# Fitting a nanobody to a glutathione S-transferase family protein

An aspartate on one helix of the target, a glutathione S-transferase family protein from Rhodobacterales, meets two binding loops of a 123-residue nanobody at once. In the starting design it forms a salt bridge with CDR2 and hydrogen bonds with CDR3. All structures and outcomes here are computed predictions, not measurements.

Target sequence: MAYHLYWLSGVPSVWRVMLALNLKKIRYTETRFDPGSAEMSDPSFLQINPRGQVPVLMTPDGPIRESLAILAYLDRVKSEPPLFGRSATEAGVIWQWIMDYENHLRGAMVTLATIAFTGEQKTRAADLAGAMQVGVREFATILHRLRLMPWLGGNKISAADIVLYPGIQWMRRSLDHLEPSELHDMMHNPALKNWEQKIERLPKFERTVPPGWSTDAPMNIVGLA

Starting nanobody: QLQLQESGPGLVKPSETLSLTCTVSGGSVKSLRYLWGWIRQPPGKGLEWIGDIRLGEYPKYNPSLENRVTISVDTSKNQFSLKLSSVTAADTAVYYCARFESIGKGKLRLDVRGQGTLVTVSS

Structure prediction before any mutation:
């Protein structure tokens, strides 16, 4: 096997890589770490990734860390289906959606998840309100896009969809534990549900779903950061 | 248009296992927004939630039944199933498969229900 994935269940960046590997039909072997174990601090793993984080993809050319770097690598190894488009405009739009999420929404998602799964709604009420406000603003743009285009990057599935989908599922899980809100209502928008359904209908999608990902059991919050 | 259809034996002997399958059409059991599960209505009584499951999650069961119930999903057939072991006459009911949606605060709404199938436990 040419590829080996080091991963941890429920981590959005890991899910991105698994979706990409699945979409490109690339075979790989895997090592799954347990949440809270010392395996990621082991010296042998730190030689592979000095930050002790997942995902890491072992390739014939050595390890690659960082989910976006892994996606870029996989897109060069196997061009079909293209994750970053075929033109300058397509690439720019796809990257714009990725970076909008990374820079402007992911932090709010992490805050919502932390508060929801640790029960800090009262003690961190101002942080919660701020994260909700960011979520509403960013989702207004996402929902507008999905009314106009079948995928975030345009007419075909791309890295924009793969990057945002896992984070949006984390937001849904977080909101399931919180009082109903404007952001909660936005997550019921038909355009969003239809977009998610299209991703979930991809062949063998179920193989990418985090095992043991329960709404009643907190996910490893550390993996979100 | 989503449709849910129950199938399985209508008659089960006491102490045996009740086994039902729900076939989903017009939708997918792979969805992460919906939960798939079972409810039942014993004669002359109200609806009782049996349990539900969402892909990638642990199933949740009614505490009164959890030692006897198993709910599972078959993504290849777009189906989900119920097994209830060690049945007695008290388990005679109309059984419905159902799709649920979370409405916040850990609560679920019954979104779609099948027609139901009567299962009689002969004493």
């Amino acid at each position: 096997m040419a590829y080996h994935l080091y991963w941890l269940s429920g981590v959005p960046s890991v899910w991105r890589v698994m979706l990409a590997l699945n979409l490109k039909k690339i075979r790989y072997t895997e090592t799954r770490f347990d949440p809270g174990s010392a395996e990621m601090s082991d010296p042998s793993f730190l030689q592979i990734n000095p930050r002790g984080q997942v995902p890491v993809l072992m390739t014939p050319d050595g390890p690659i860390r960082e989910s976006l770097a892994i996606l870029a690598y996989l897109d060069r190894v196997k061009s079909e289906p293209p994750l970053f488009g075929r033109s300058a405009t397509e690439a720019g739009v796809i990257w714009q959606w990725i970076m909008d999420y990374e820079n402007h929404l992911r932090g709010a998602m992490v805050t919502l998840a932390t508060i929801a799964f640790t029960g800090e709604q009262k003690t961190r009420a101002a942080d919660l309100a701020g994260a909700m406000q960011v979520g509403v603003r960013e989702f207004a743009t996402i929902l507008h896009r999905l009314r106009l285009m079948p995928w975030l990057g345009g007419n075909k599935i791309s890295a924009a969809d793969i990057v945002l989908y896992p984070g949006i599922q984390w937001m849904r899980r977080s909101l399931d534990h919180l009082e109903p809100s404007e952001l909660h209502d936005m997550m019921h928008n038909p355009a969003l549900k239809n977009w998610e359904q299209k991703i979930e209908r991809l062949p063998k999608f179920e193989r990418t779903v985090p095992p043991g990902w329960s709404t009643d059991a907190p996910m490893n919050i550390v993996g979100l950061a | 248009q989503l449709q849910l259809q129950e199938s399985g034996p209508g008659l089960v002997k006491p102490s045996e296992t009740l086994s039902l399958t729900c076939t989903v059409s017009g939708g997918s059991v792979k969805s992460l927004r919906y939960l798939w599960g079972w409810i039942r209505q014993p004669p002359g009584k109200g609806l009782e939630w049996i349990g539900d499951i969402r892909l990638g999650e642990y199933p949740k069961y009614n505490p009164s039944l959890e030692n006897r119930v198993t709910i599972s999903v078959d993504t290849s057939k777009n189906q989900f199933s119920l097994k209830l072991s060690s049945v007695t006459a008290a388990d005679t009911a109309v059984y419905y498969c159902a799709r649920f949606e979370s409405i916040g605060k850990g609560k679920l709404r019954l979104d779609v229900r099948g027609q139901g199938t009567l299962v009689t436990v002969s004493s």

Numbering runs sequentially along each chain, without an antibody scheme, making that aspartate target D176. Each mutant is compared with its parent, the best design so far.

## The CDR1 edge and the CDR3 loop

When S is swapped for R at binder position 31, predicted affinity falls sharply. In CDR1, S31 only grazes target E200. Arginine might seem a good partner for that glutamate, but the mutant has no reliably modelled binding position, so contacts cannot explain the loss.

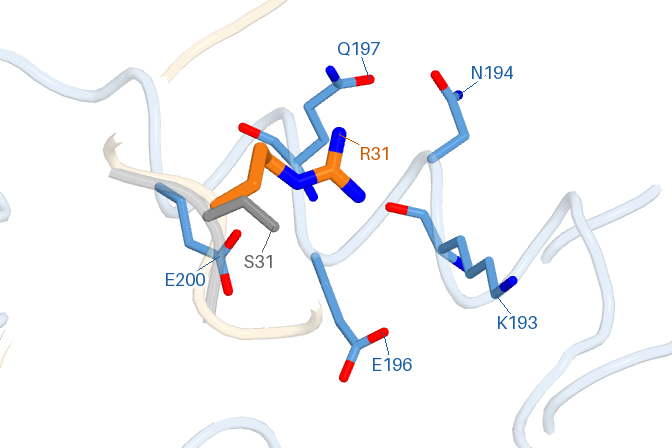
S to R at position 31, laid onto the parent's pose near target K193, E196 and E200, with the old side chain gray, the new one orange and target residues blue. Each close-up shows one of several predicted models, with close polar atoms joined by dashes; the text goes by what most predictions agree on, which may be fewer bonds.

Introducing S to R at position 102 with G to N at position 106 lowers predicted affinity. Both original CDR3 residues hydrogen-bond to target D176, the glycine backbone to backbone. The mutant's placement is uncertain. Larger residues may disturb these bonds, but neither swap can be blamed alone.

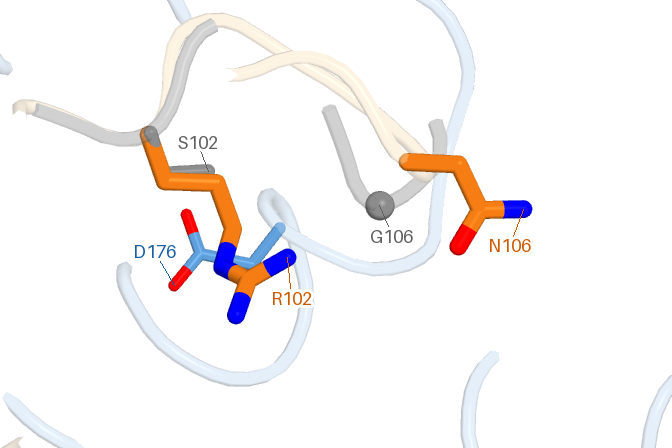
S to R at position 102 and G to N at position 106, with target D176.

I to L at position 103 weakens modelled binding. Binder I103 lies lightly against target P180 and H184. Leucine merely moves a branch in the side chain, yet the complex becomes uncertain, which such faint contacts do not explain.

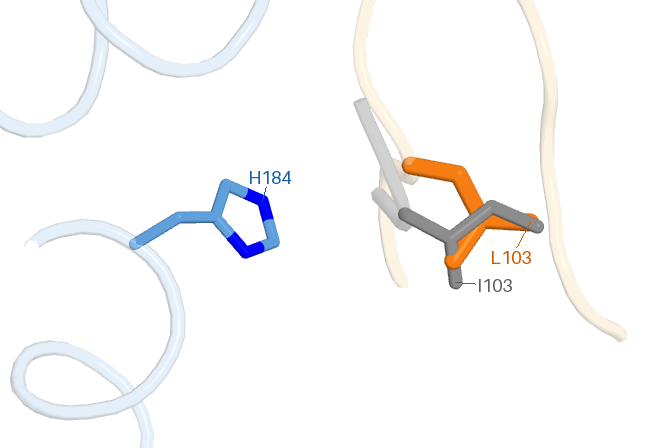
I to L at position 103, laid onto the parent's pose near target H184.

## CDR2 and the flanking polar contacts

For E to R at position 57, the predicted direction of binding is downward. In CDR2, E57 rests against target W213 and S214. Arginine reverses the charge and lengthens the side chain. Either could be unwelcome, but no dependable structure emerges to distinguish them.

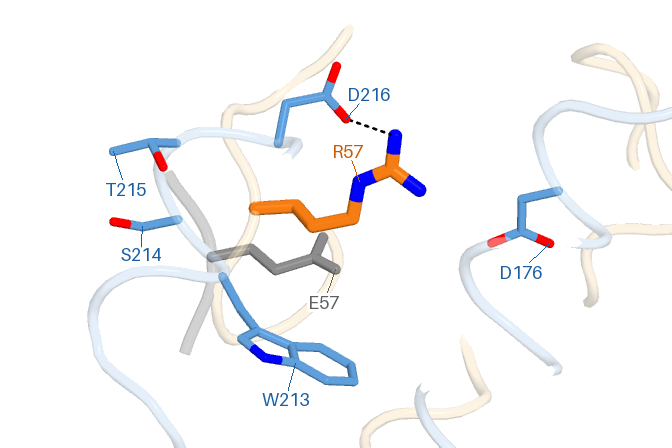
E to R at position 57, with target D176, W213, S214 and D216.

G to T at position 56 is expected to lower affinity. Binder G56 shares a backbone hydrogen bond with target G212, whereas the mutant cannot be placed with confidence. Glycine's small size and backbone freedom may be what permits this close approach.

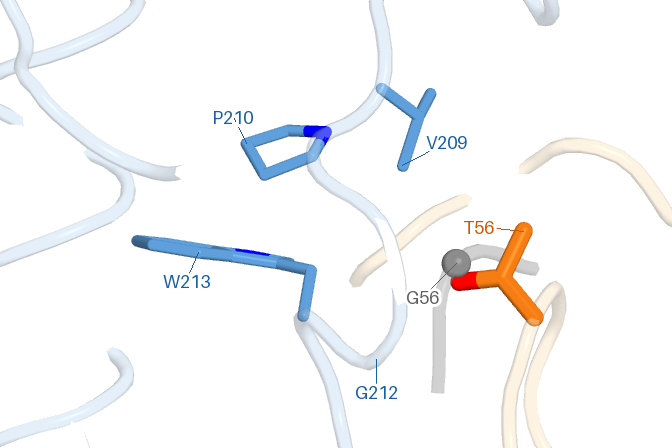
G to T at position 56, with target V209, P210, G212 and W213.

When S is swapped for D at position 102, computed affinity drops steeply. The serine hydrogen-bonds to target D176, and aspartate would put a second negative charge there. Repulsion is a reasonable inference, although the mutant's contacts are unresolved. Since the mutant containing R102 also loses, a small neutral group may fit best.

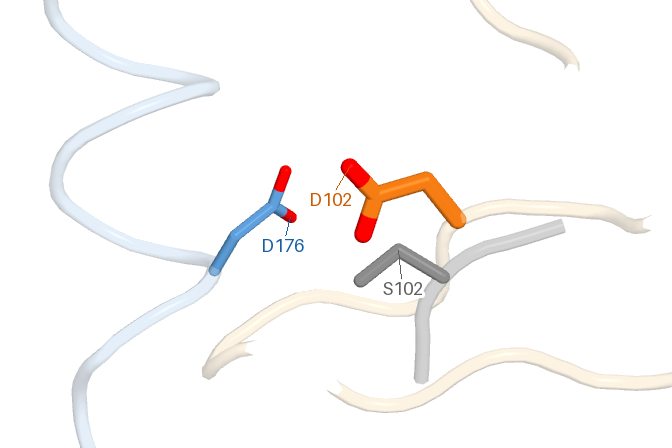
S to D at position 102, laid onto the parent's pose near target D176.

Introducing R to Q at position 33 with E to M at position 57 greatly decreases predicted affinity. In CDR1, R33 forms salt bridges with target E196 and E200 and lies against target K193 and the like-charged R172. Glutamine cannot keep those bridges, while methionine removes the charge beside target W213 and S214. The mutant has no trustworthy pose, and the two effects cannot be separated.

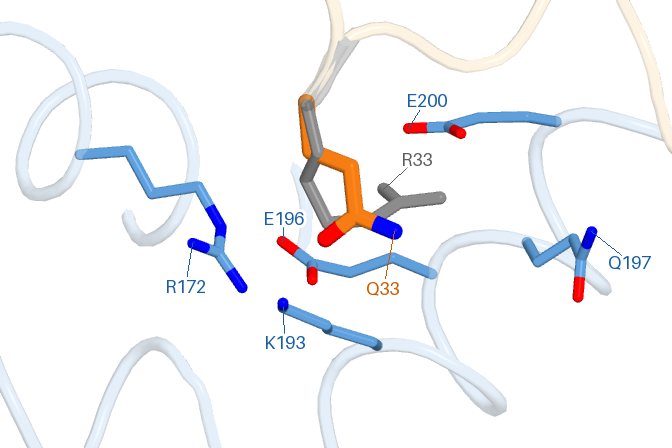
R to Q at position 33, laid onto the parent's pose near target R172, K193, E196 and E200.

E to D at position 57 is expected to raise affinity greatly, and this mutant becomes the parent. Binder D57 still rests on target W213, though the contact with target S214 drops away, so contacts alone do not explain the gain. A negative charge on a shorter side chain may suit this spot, consistent with the losses of the arginine and methionine mutants.

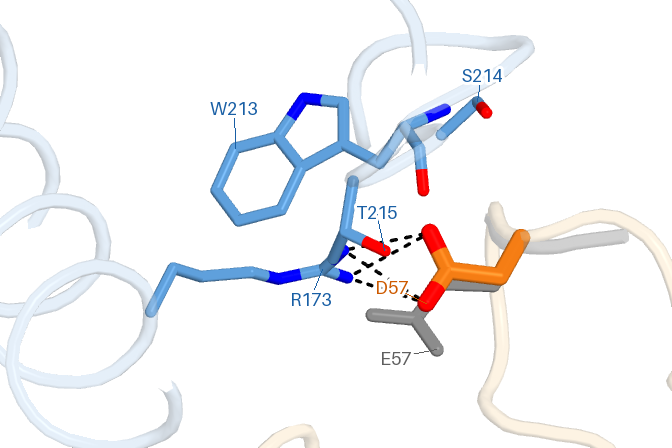
E to D at position 57, with target R173, W213, S214 and T215.

G to M at position 56 with I to V at position 103 weakens modelled binding severely. The parent's backbone bond to target G212 and light contacts with target P180 and H184 give way to an uncertain complex. The threonine mutant casts suspicion on losing glycine, but valine may contribute too.

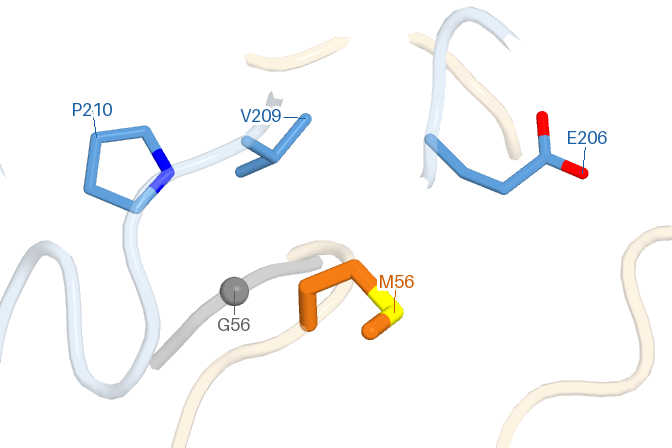
G to M at position 56, with target E206, V209 and P210.

## CDR3 and CDR1 along the target's helices

For I to L at position 103, now in the D57 parent, predicted binding moves downward. Leucine brushes target P180 but no longer reaches target H184, and binder S102 stops packing against target D176. The swap may therefore act by shifting its neighbour in the loop.

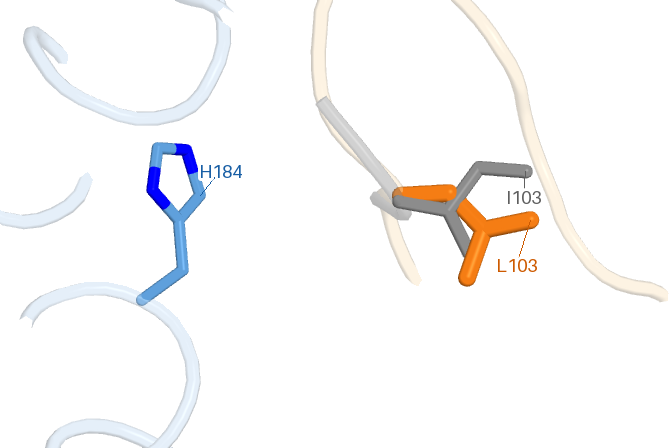
I to L at position 103, with target H184.

R to G at position 33 is expected to leave affinity about the same, so the parent is kept. Glycine makes no lasting contact, giving up the salt bridges to target E196 and E200. Meanwhile, binder K30 gains packing against target E206, and binder D57 gains a hydrogen bond to the backbone of target W213. These gains, or relief of repulsion from target R172, may offset the loss.

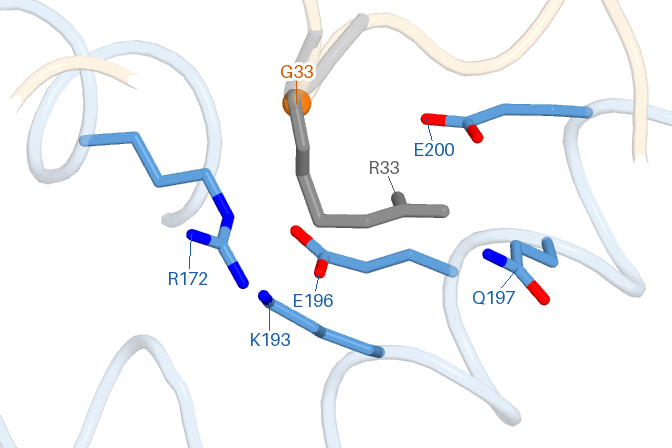
R to G at position 33, with target R172, K193, E196 and E200.

When R to S at position 33 and E to D at position 101 go in together, predicted affinity rises, and both are carried forward. Binder S33 touches target R172 and K193 without bringing a positive charge to them. In CDR3, D101 keeps the glutamate's salt bridge to target K193 and its packing against target H188, but loses the hydrogen bond to that histidine.

The neighbours adjust as well. Binder Y34 now meets target K193, and binder S102 gains a backbone hydrogen bond with target H188. Packing is lost between binder S102 and target D176, and between binder T75 and target E206. Shorter side chains may let the loops settle better, though this mutant credits neither swap alone.

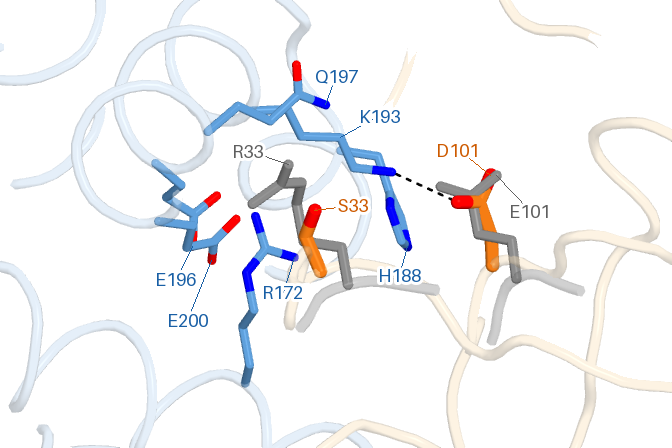
R to S at position 33 and E to D at position 101, with target R172, H188, K193 and E196.

Introducing I to L at position 103 into this parent increases predicted affinity, and the leucine is kept. It retains isoleucine's glancing contacts with target P180, H184 and H188 and adds one with target L178. Binder K105 gains packing against target H177 and L178, while binder G106 loses its backbone bond to target D176. A swap that loses in two earlier backgrounds thus helps here, perhaps because S33 and D101 have changed how CDR3 sits.

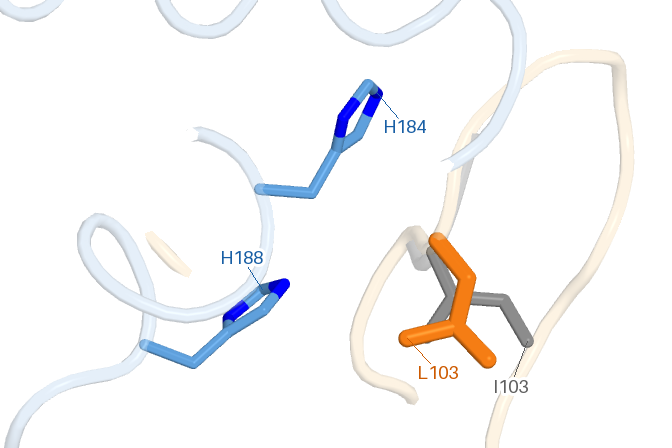
I to L at position 103, with target H184 and H188.

S to R at position 33 strongly weakens modelled binding. Serine's contacts with target R172 and K193 give way to a complex with no reliable arrangement. This reversal isolates position 33 and favors serine in the present parent. Arginine may crowd or repel those basic residues, but the cost seems to depend on context, since it roughly ties with glycine earlier.

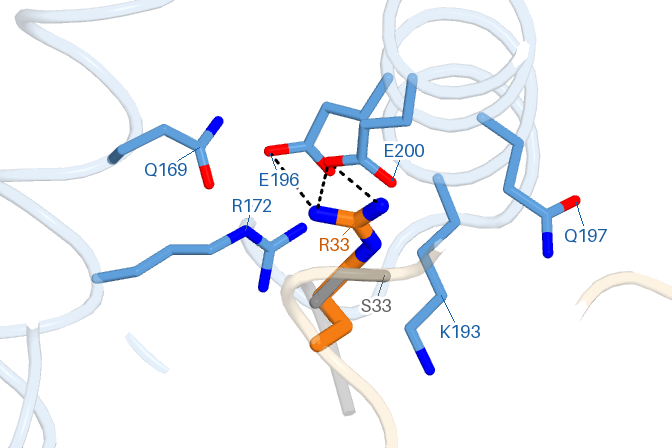
S to R at position 33, with target Q169, R172, K193, E196 and E200.

## The CDR2 backbone

For G to F at position 56, the predicted direction of binding is downward. Phenylalanine lies against target E206 and V209, but the backbone bond to target G212 is gone. The added packing apparently does not repay the loss of glycine's close fit.

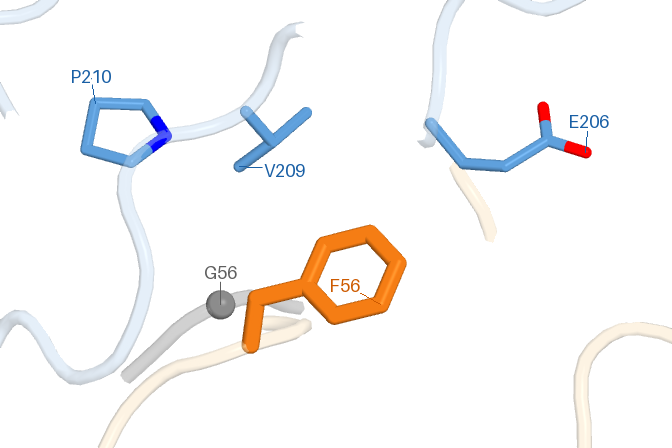
G to F at position 56, with target E206, V209 and P210.

## The whole interface

The best design carries R to S at position 33, E to D at positions 57 and 101, and I to L at position 103. It is predicted to bind far better than the start, with a confidently modelled interface.

Final nanobody: QLQLQESGPGLVKPSETLSLTCTVSGGSVKSLSYLWGWIRQPPGKGLEWIGDIRLGDYPKYNPSLENRVTISVDTSKNQFSLKLSSVTAADTAVYYCARFDSLGKGKLRLDVRGQGTLVTVSS

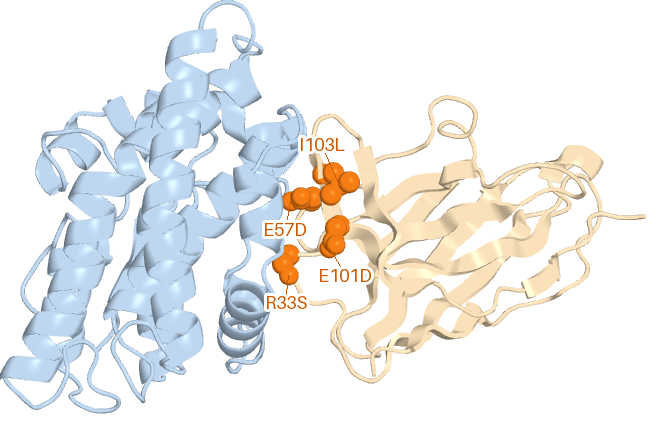
The final complex, with the target pale blue, the binder pale orange and side chains that differ from the start as orange spheres.

In CDR1, the predictions favor a small neutral residue at position 33, facing target R172 and K193. Binder K30 pairs with target E206, and binder L32 supplies hydrophobic packing against target W15, F205 and V209, although neither is tested by a swap.

In CDR2, they favor glycine at 56 against target G212 and a short acid at 57, which in the final complex forms a salt bridge with target R173. The untested binder R54 pairs with target D176.

In CDR3, they favor an acid at 101 for target K193, serine at 102 for target D176, and leucine at 103 once S33 and D101 are present. Binder K105, also untested, holds target D176 and L178 through backbone bonds, and binder K107 pairs with target E179.

The swaps to avoid, by these predictions, are arginine at binder position 31 or 57, added bulk at 56, charge at 102, and a return to arginine at 33 once CDR3 carries D101 and L103.